# Editing a minibinder against a bacterial four-helix bundle

The target is a bacterial four-helix bundle protein, or possibly one domain of it. The site is a helical surface where a hydrophobic patch adjoins polar and charged residues.

Target sequence: MATESPCTTQPCINRLVRKCSVRAARIRFLPRAFPAYRWGVSAYEDLDAFKACHELTLAVHRVAEKLEERDTTLSGYLWAAALCASSRIARGSGFRNRRMFAACVDRTLAALAEISYYLEMGYAMGLISKEERQELESLGGRALFYSMKLVMSLAGGSPNEPA

Starting minibinder, 69 residues: NAAFLKVLLARNKLQSILNEIEQAVKDSGGDSSESIKKRIAQMKKDVKEMDEFLEERMEEEEEEEEEEE

Structures and outcomes here are computed, not measured, so every binding verdict is a prediction from a modeled interface.

Two binder helices face the site. Binder residues A3, K6, V7, M50, F53 and R57 cover the target's F145, M148 and M152, while K13 and D46 form salt bridges with its E137 and R142. Throughout, residues numbered above 100 are the target's and the rest are the binder's. Each step edits the baseline, the best design so far, and is compared with it.

## D46K and F53Y

What happens with D46K and F53Y? The variant is expected to be a weaker binder. D46 pairs with target R142, and F53 rests on F145, K149 and M152. Lysine may repel R142, but the variant has no reliable pose to confirm this.

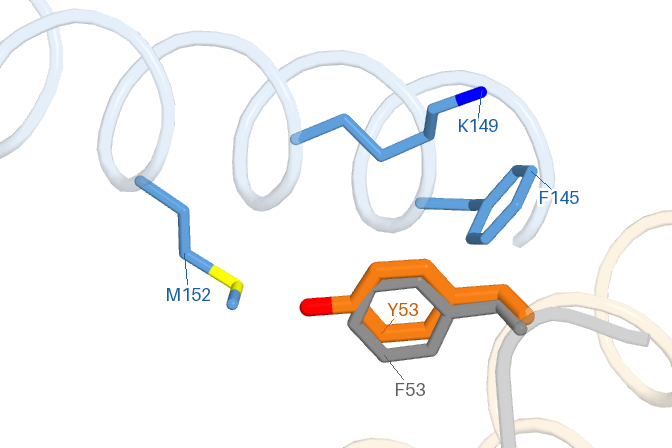
F53Y overlaid on the baseline pose, with the old side chain gray, the new one orange, and target F145, K149 and M152 blue. The close-ups each come from a single predicted structure, whose polar contacts are dashed; the text counts only contacts that most of the models share.

## K6R, L14F and Q42L

How do K6R, L14F and Q42L fare? They are predicted to destabilize the complex. In the baseline, K6 lies against target M148, L14 meets S138, and Q42 grazes R142. Phenylalanine could crowd S138, though the new placement is uncertain.

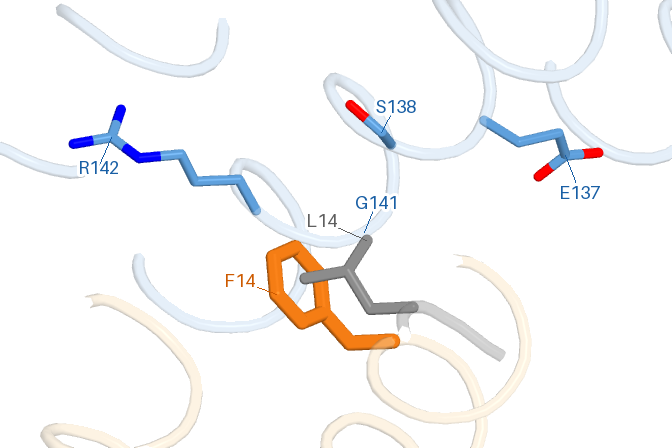
L14F beside target E137, S138, G141 and R142.

## K13R and E49F

What about K13R with E49F? The pair is computed to be unfavorable, and its pose is unresolved. Arginine keeps the charge that K13 offers target E137, but phenylalanine cannot make E49's hydrogen bond to Y146, a plausible cost.

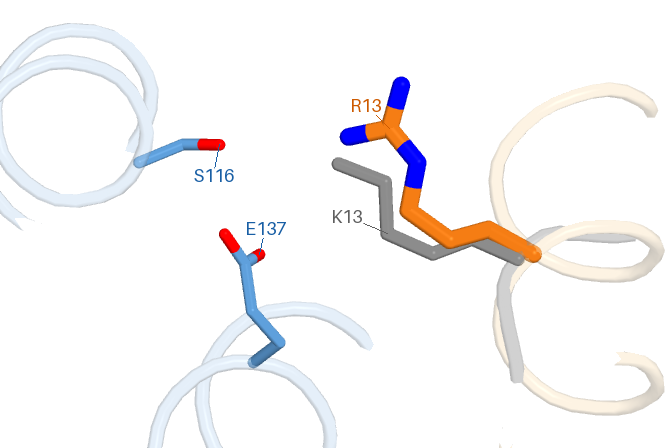
K13R overlaid on the baseline pose, with target S116 and E137.

## Q42E and D46R

Can Q42E and D46R rearrange the charges on the second helix? The result is expected to be a weaker binder. Arginine replaces the salt-bridge partner of target R142 with a like charge. An acid at the peripheral position 42 apparently does not compensate, though the geometry is unclear.

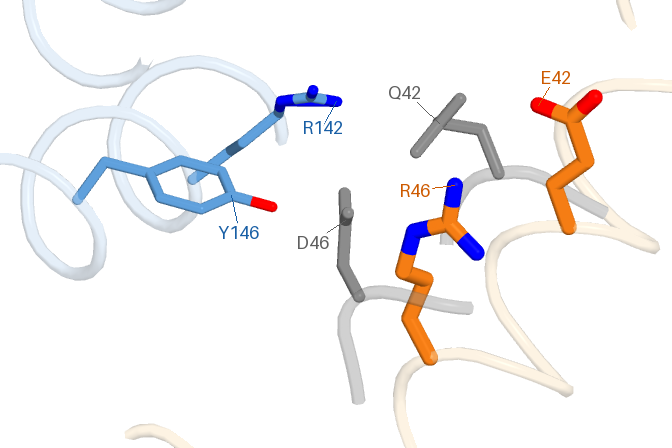
D46R and Q42E overlaid on the baseline pose, with target R142 and Y146.

## V7I, I17Y and F53E

Where do V7I, I17Y and F53E lead? They are predicted to destabilize the complex, leaving no dependable pose. V7 touches target F145 and M148, and I17 lies along Q134 and E137. Both grow, while F53 trades its ring for a charge that probably suits the hydrophobic patch poorly.

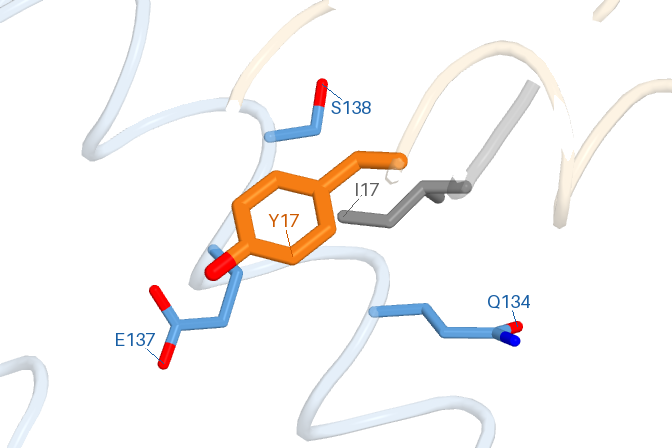
I17Y beside target Q134, E137 and S138.

## A10G and F53Y

What does A10G do alongside F53Y? The combination is computed to be unfavorable. A10 only brushes target G141 and L144, but glycine can loosen a helix, and tyrosine adds a hydroxyl near F145 and M152. With the binder's placement in doubt, either could be responsible.

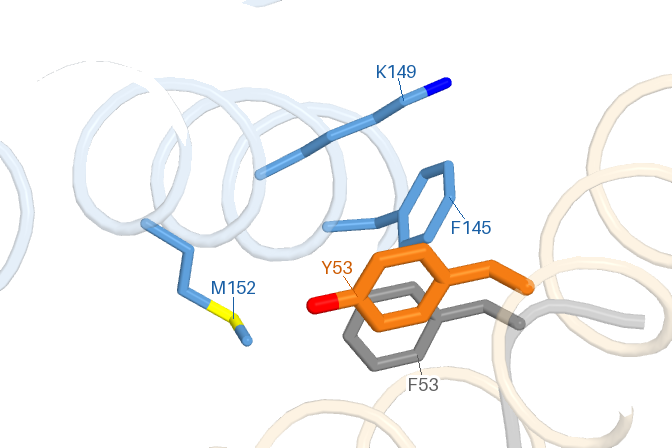
F53Y beside target F145, K149 and M152.

## E49D and F53Y

How does the similar chemistry of E49D and F53Y fare? This variant is expected to be a weaker binder. The shorter acid may not reach target Y146, though no trustworthy pose emerges. F53Y has appeared only with other edits, so its own effect is unknown.

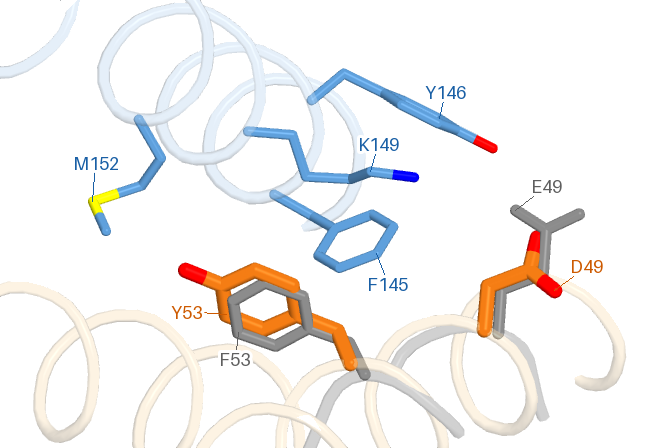
F53Y and E49D beside target F145, Y146, K149 and M152.

## Q42D and E49F

What follows from Q42D and E49F? They are predicted to destabilize the complex. Aspartate could in principle attract target R142, but phenylalanine again removes the group that hydrogen bonds to Y146. The new contacts cannot be assigned.

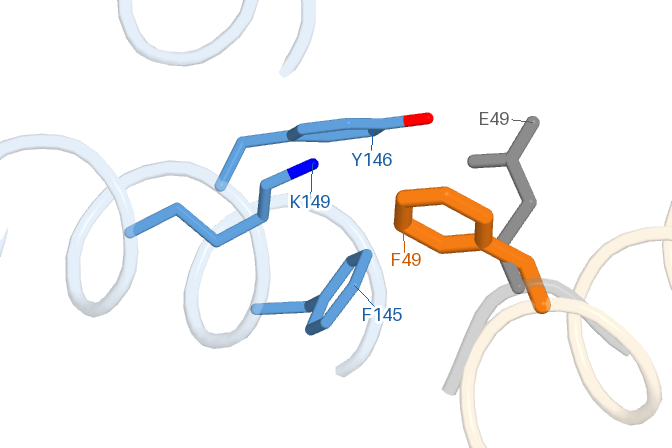
E49F overlaid on the baseline pose, with target F145, Y146 and K149.

## R39M and Q42V

How does the site take R39M and Q42V? These edits are computed to be unfavorable, with no clear binding pose. R39 leans on target E135 and Q42 skims R142, so nonpolar replacements may be a poor match for these charged neighbors.

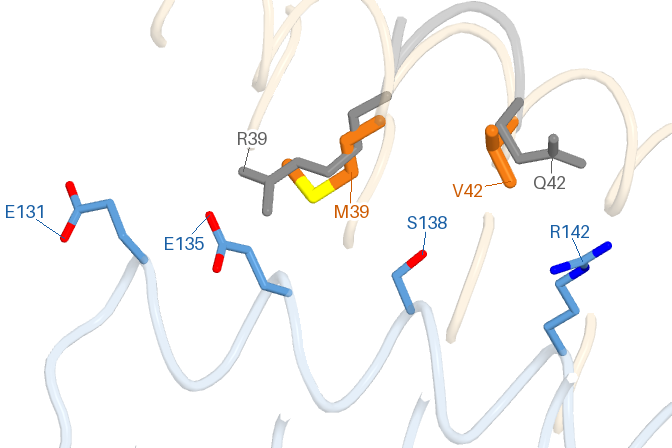
R39M and Q42V beside target E131, E135, S138 and R142.

## K13H and I17L

What do K13H and I17L change? A weaker binder is expected. Histidine is shorter than lysine and mostly neutral, so it probably gives up the salt bridge to target E137. Leucine reshapes the surface facing Q134 and E137, but the model is too uncertain to show how.

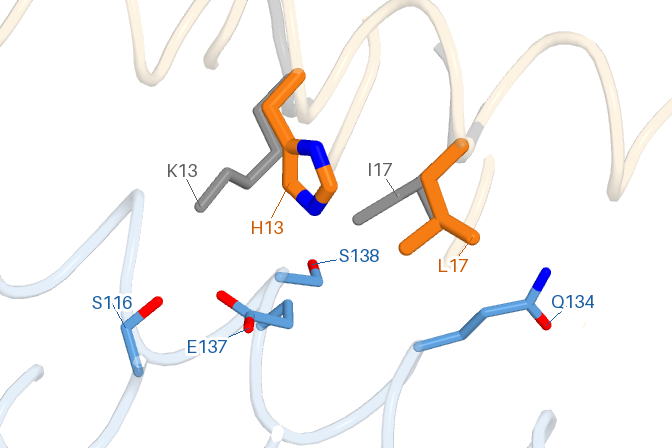
I17L and K13H overlaid on the baseline pose, with target S116, Q134, E137 and S138.

## A10M and E49G

And A10M with E49G? The pair is predicted to destabilize the complex. Methionine may be too large opposite target G141, and glycine removes the side chain that reaches Y146. Neither explanation can be checked, as the pose is unreliable.

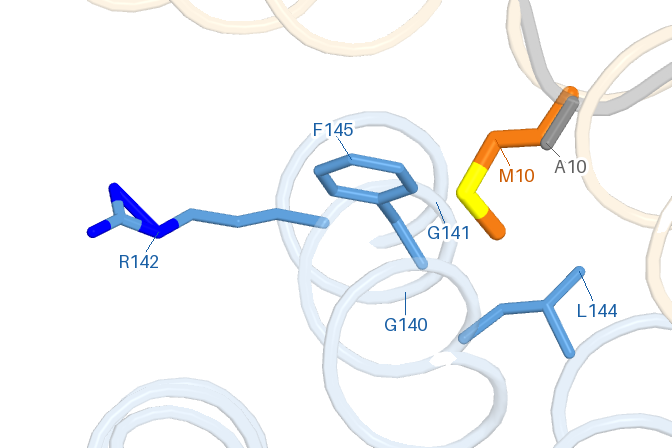
A10M overlaid on the baseline pose, with target G140, G141, R142, L144 and F145.

## L14N and F53W

What comes of L14N and F53W? The design is expected to be a much stronger binder, and it becomes the baseline.

N14 keeps leucine's contact with target S138 and adds a hydrogen bond to its backbone. W53 meets F145, K149 and M152 as phenylalanine did, but with a broader ring. Elsewhere, A3 gains packing against M148, K13 against E137, and I17 against S138. A polar anchor and fuller hydrophobic coverage may both help, but their contributions cannot be separated.

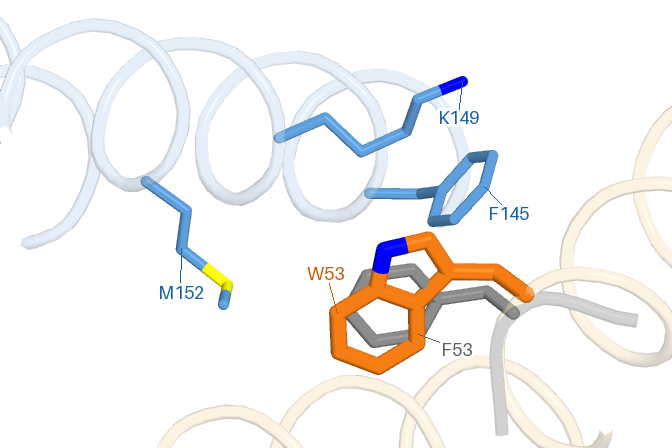
F53W beside target F145, K149 and M152.

## M43A and E49Q

How does this baseline respond to M43A and E49Q? They are predicted to destabilize the complex severely, and the pose becomes uncertain. Alanine probably cannot reach target S138 as M43 does. E49, which now touches F145 as well as bonding to Y146, keeps its length but loses its charge.

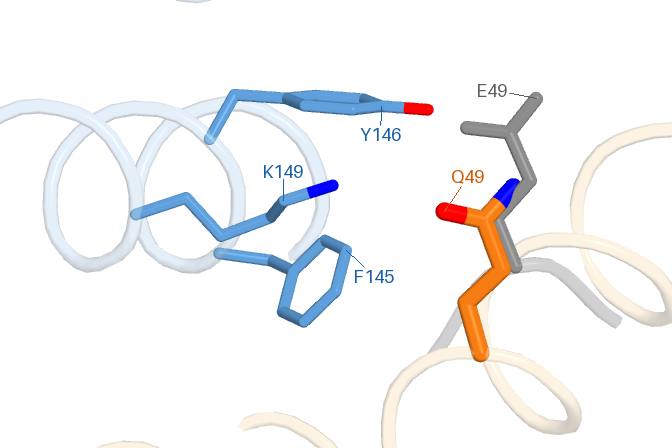
E49Q beside target F145, Y146 and K149.

## Q42D and E49F on the N14/W53 baseline

Do Q42D and E49F behave differently here? They are computed to be strongly unfavorable, with no credible pose. Q42 has only a glancing contact with target R142 to lose, which suggests that E49's bond to Y146 is the greater sacrifice.

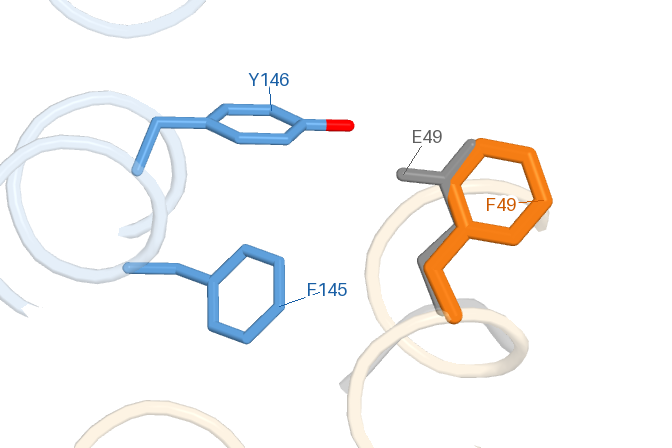
E49F beside target F145 and Y146.

## A3P and K6I

What do A3P and K6I do near the binder's N-terminus? They are predicted to stabilize the complex, and both carry forward.

Where A3 touches target M148, P3 reaches M152 too. I6 keeps lysine's contact with M148 and adds L144. Nonpolar side chains plausibly suit this patch, and proline is often tolerated in a helix's first turn. The gain comes even though E20 loses a salt bridge that it makes with K130 in the baseline.

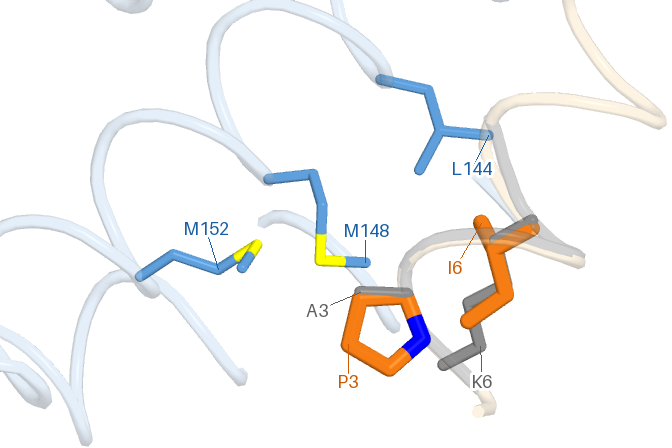
A3P and K6I beside target L144, M148 and M152.

## I21L, A24K and E61D

What is the effect of I21L, A24K and E61D? A stronger binder is expected, and all three join the baseline.

A24 has no lasting target contact, whereas K24 forms a salt bridge with E131. The pose shifts, and E20 regains its bridge to K130. L21 gives up isoleucine's faint contact with Q134, and position 61 makes no persistent contact before or after. Charge pairing is the likeliest explanation, although no edit is tested alone.

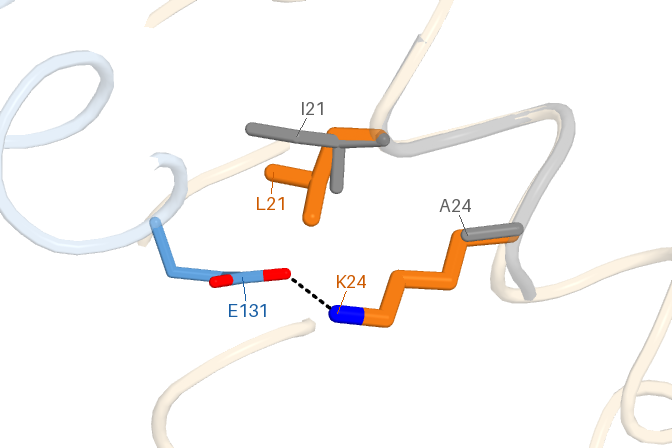
A24K and I21L near target E131, with the previous binder overlaid on the new pose.

## E20D, S35K and K38R

What difference do E20D, S35K and K38R make? They are computed to be roughly neutral, so the baseline stays. D20 keeps the hydrogen bond to target Q134 but loses the bridge to K130, suggesting that this bridge is dispensable. Positions 35 and 38 do not consistently touch the target in either design.

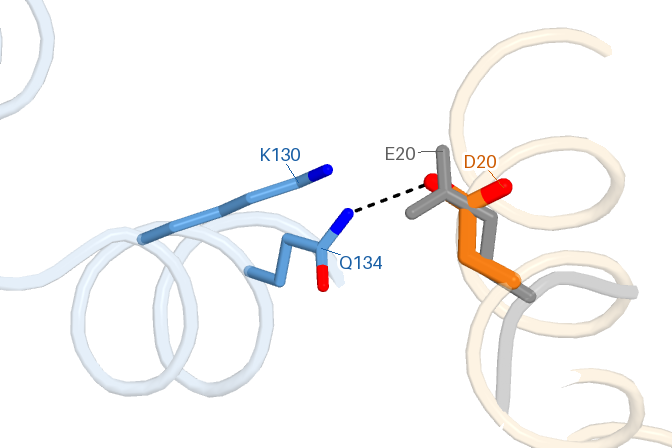
E20D beside target K130 and Q134.

## The resulting design

The best design carries A3P, K6I, L14N, I21L, A24K, F53W and E61D. Its interface is modeled with confidence, and it is expected to be a much stronger binder than the start.

Final sequence: NAPFLIVLLARNKNQSILNELEQKVKDSGGDSSESIKKRIAQMKKDVKEMDEWLEERMEEDEEEEEEEE

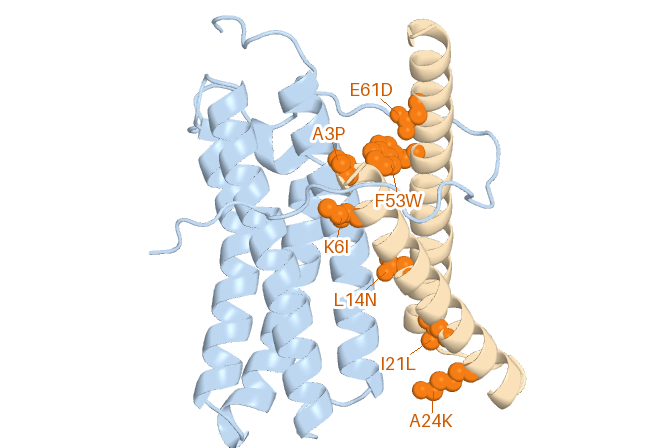
The final complex, with the target pale blue, the binder pale orange, and side chains that differ from the start as orange spheres.

## What this target wants

The predictions favor nonpolar binder side chains over the target's L144, F145, M148 and M152, supplied by P3, I6, V7, M50 and the large aromatic W53. Around target S138, they favor a hydrogen-bonding N14 flanked by hydrophobic I17 and M43.

The charged part of the site is best matched, in these models, by lysines at binder positions 13 and 24 for target E137 and E131, with R39 beside E135. On the acidic side, D46 pairs with R142, E49 bonds to Y146, and either acid at 20 reaches Q134.

The predictions discourage a positive charge at 46, replacing E49, trimming M43, and tyrosine or glutamate at 53. Each of these comes with other edits and an uncertain pose, so they are cautions and not isolated effects.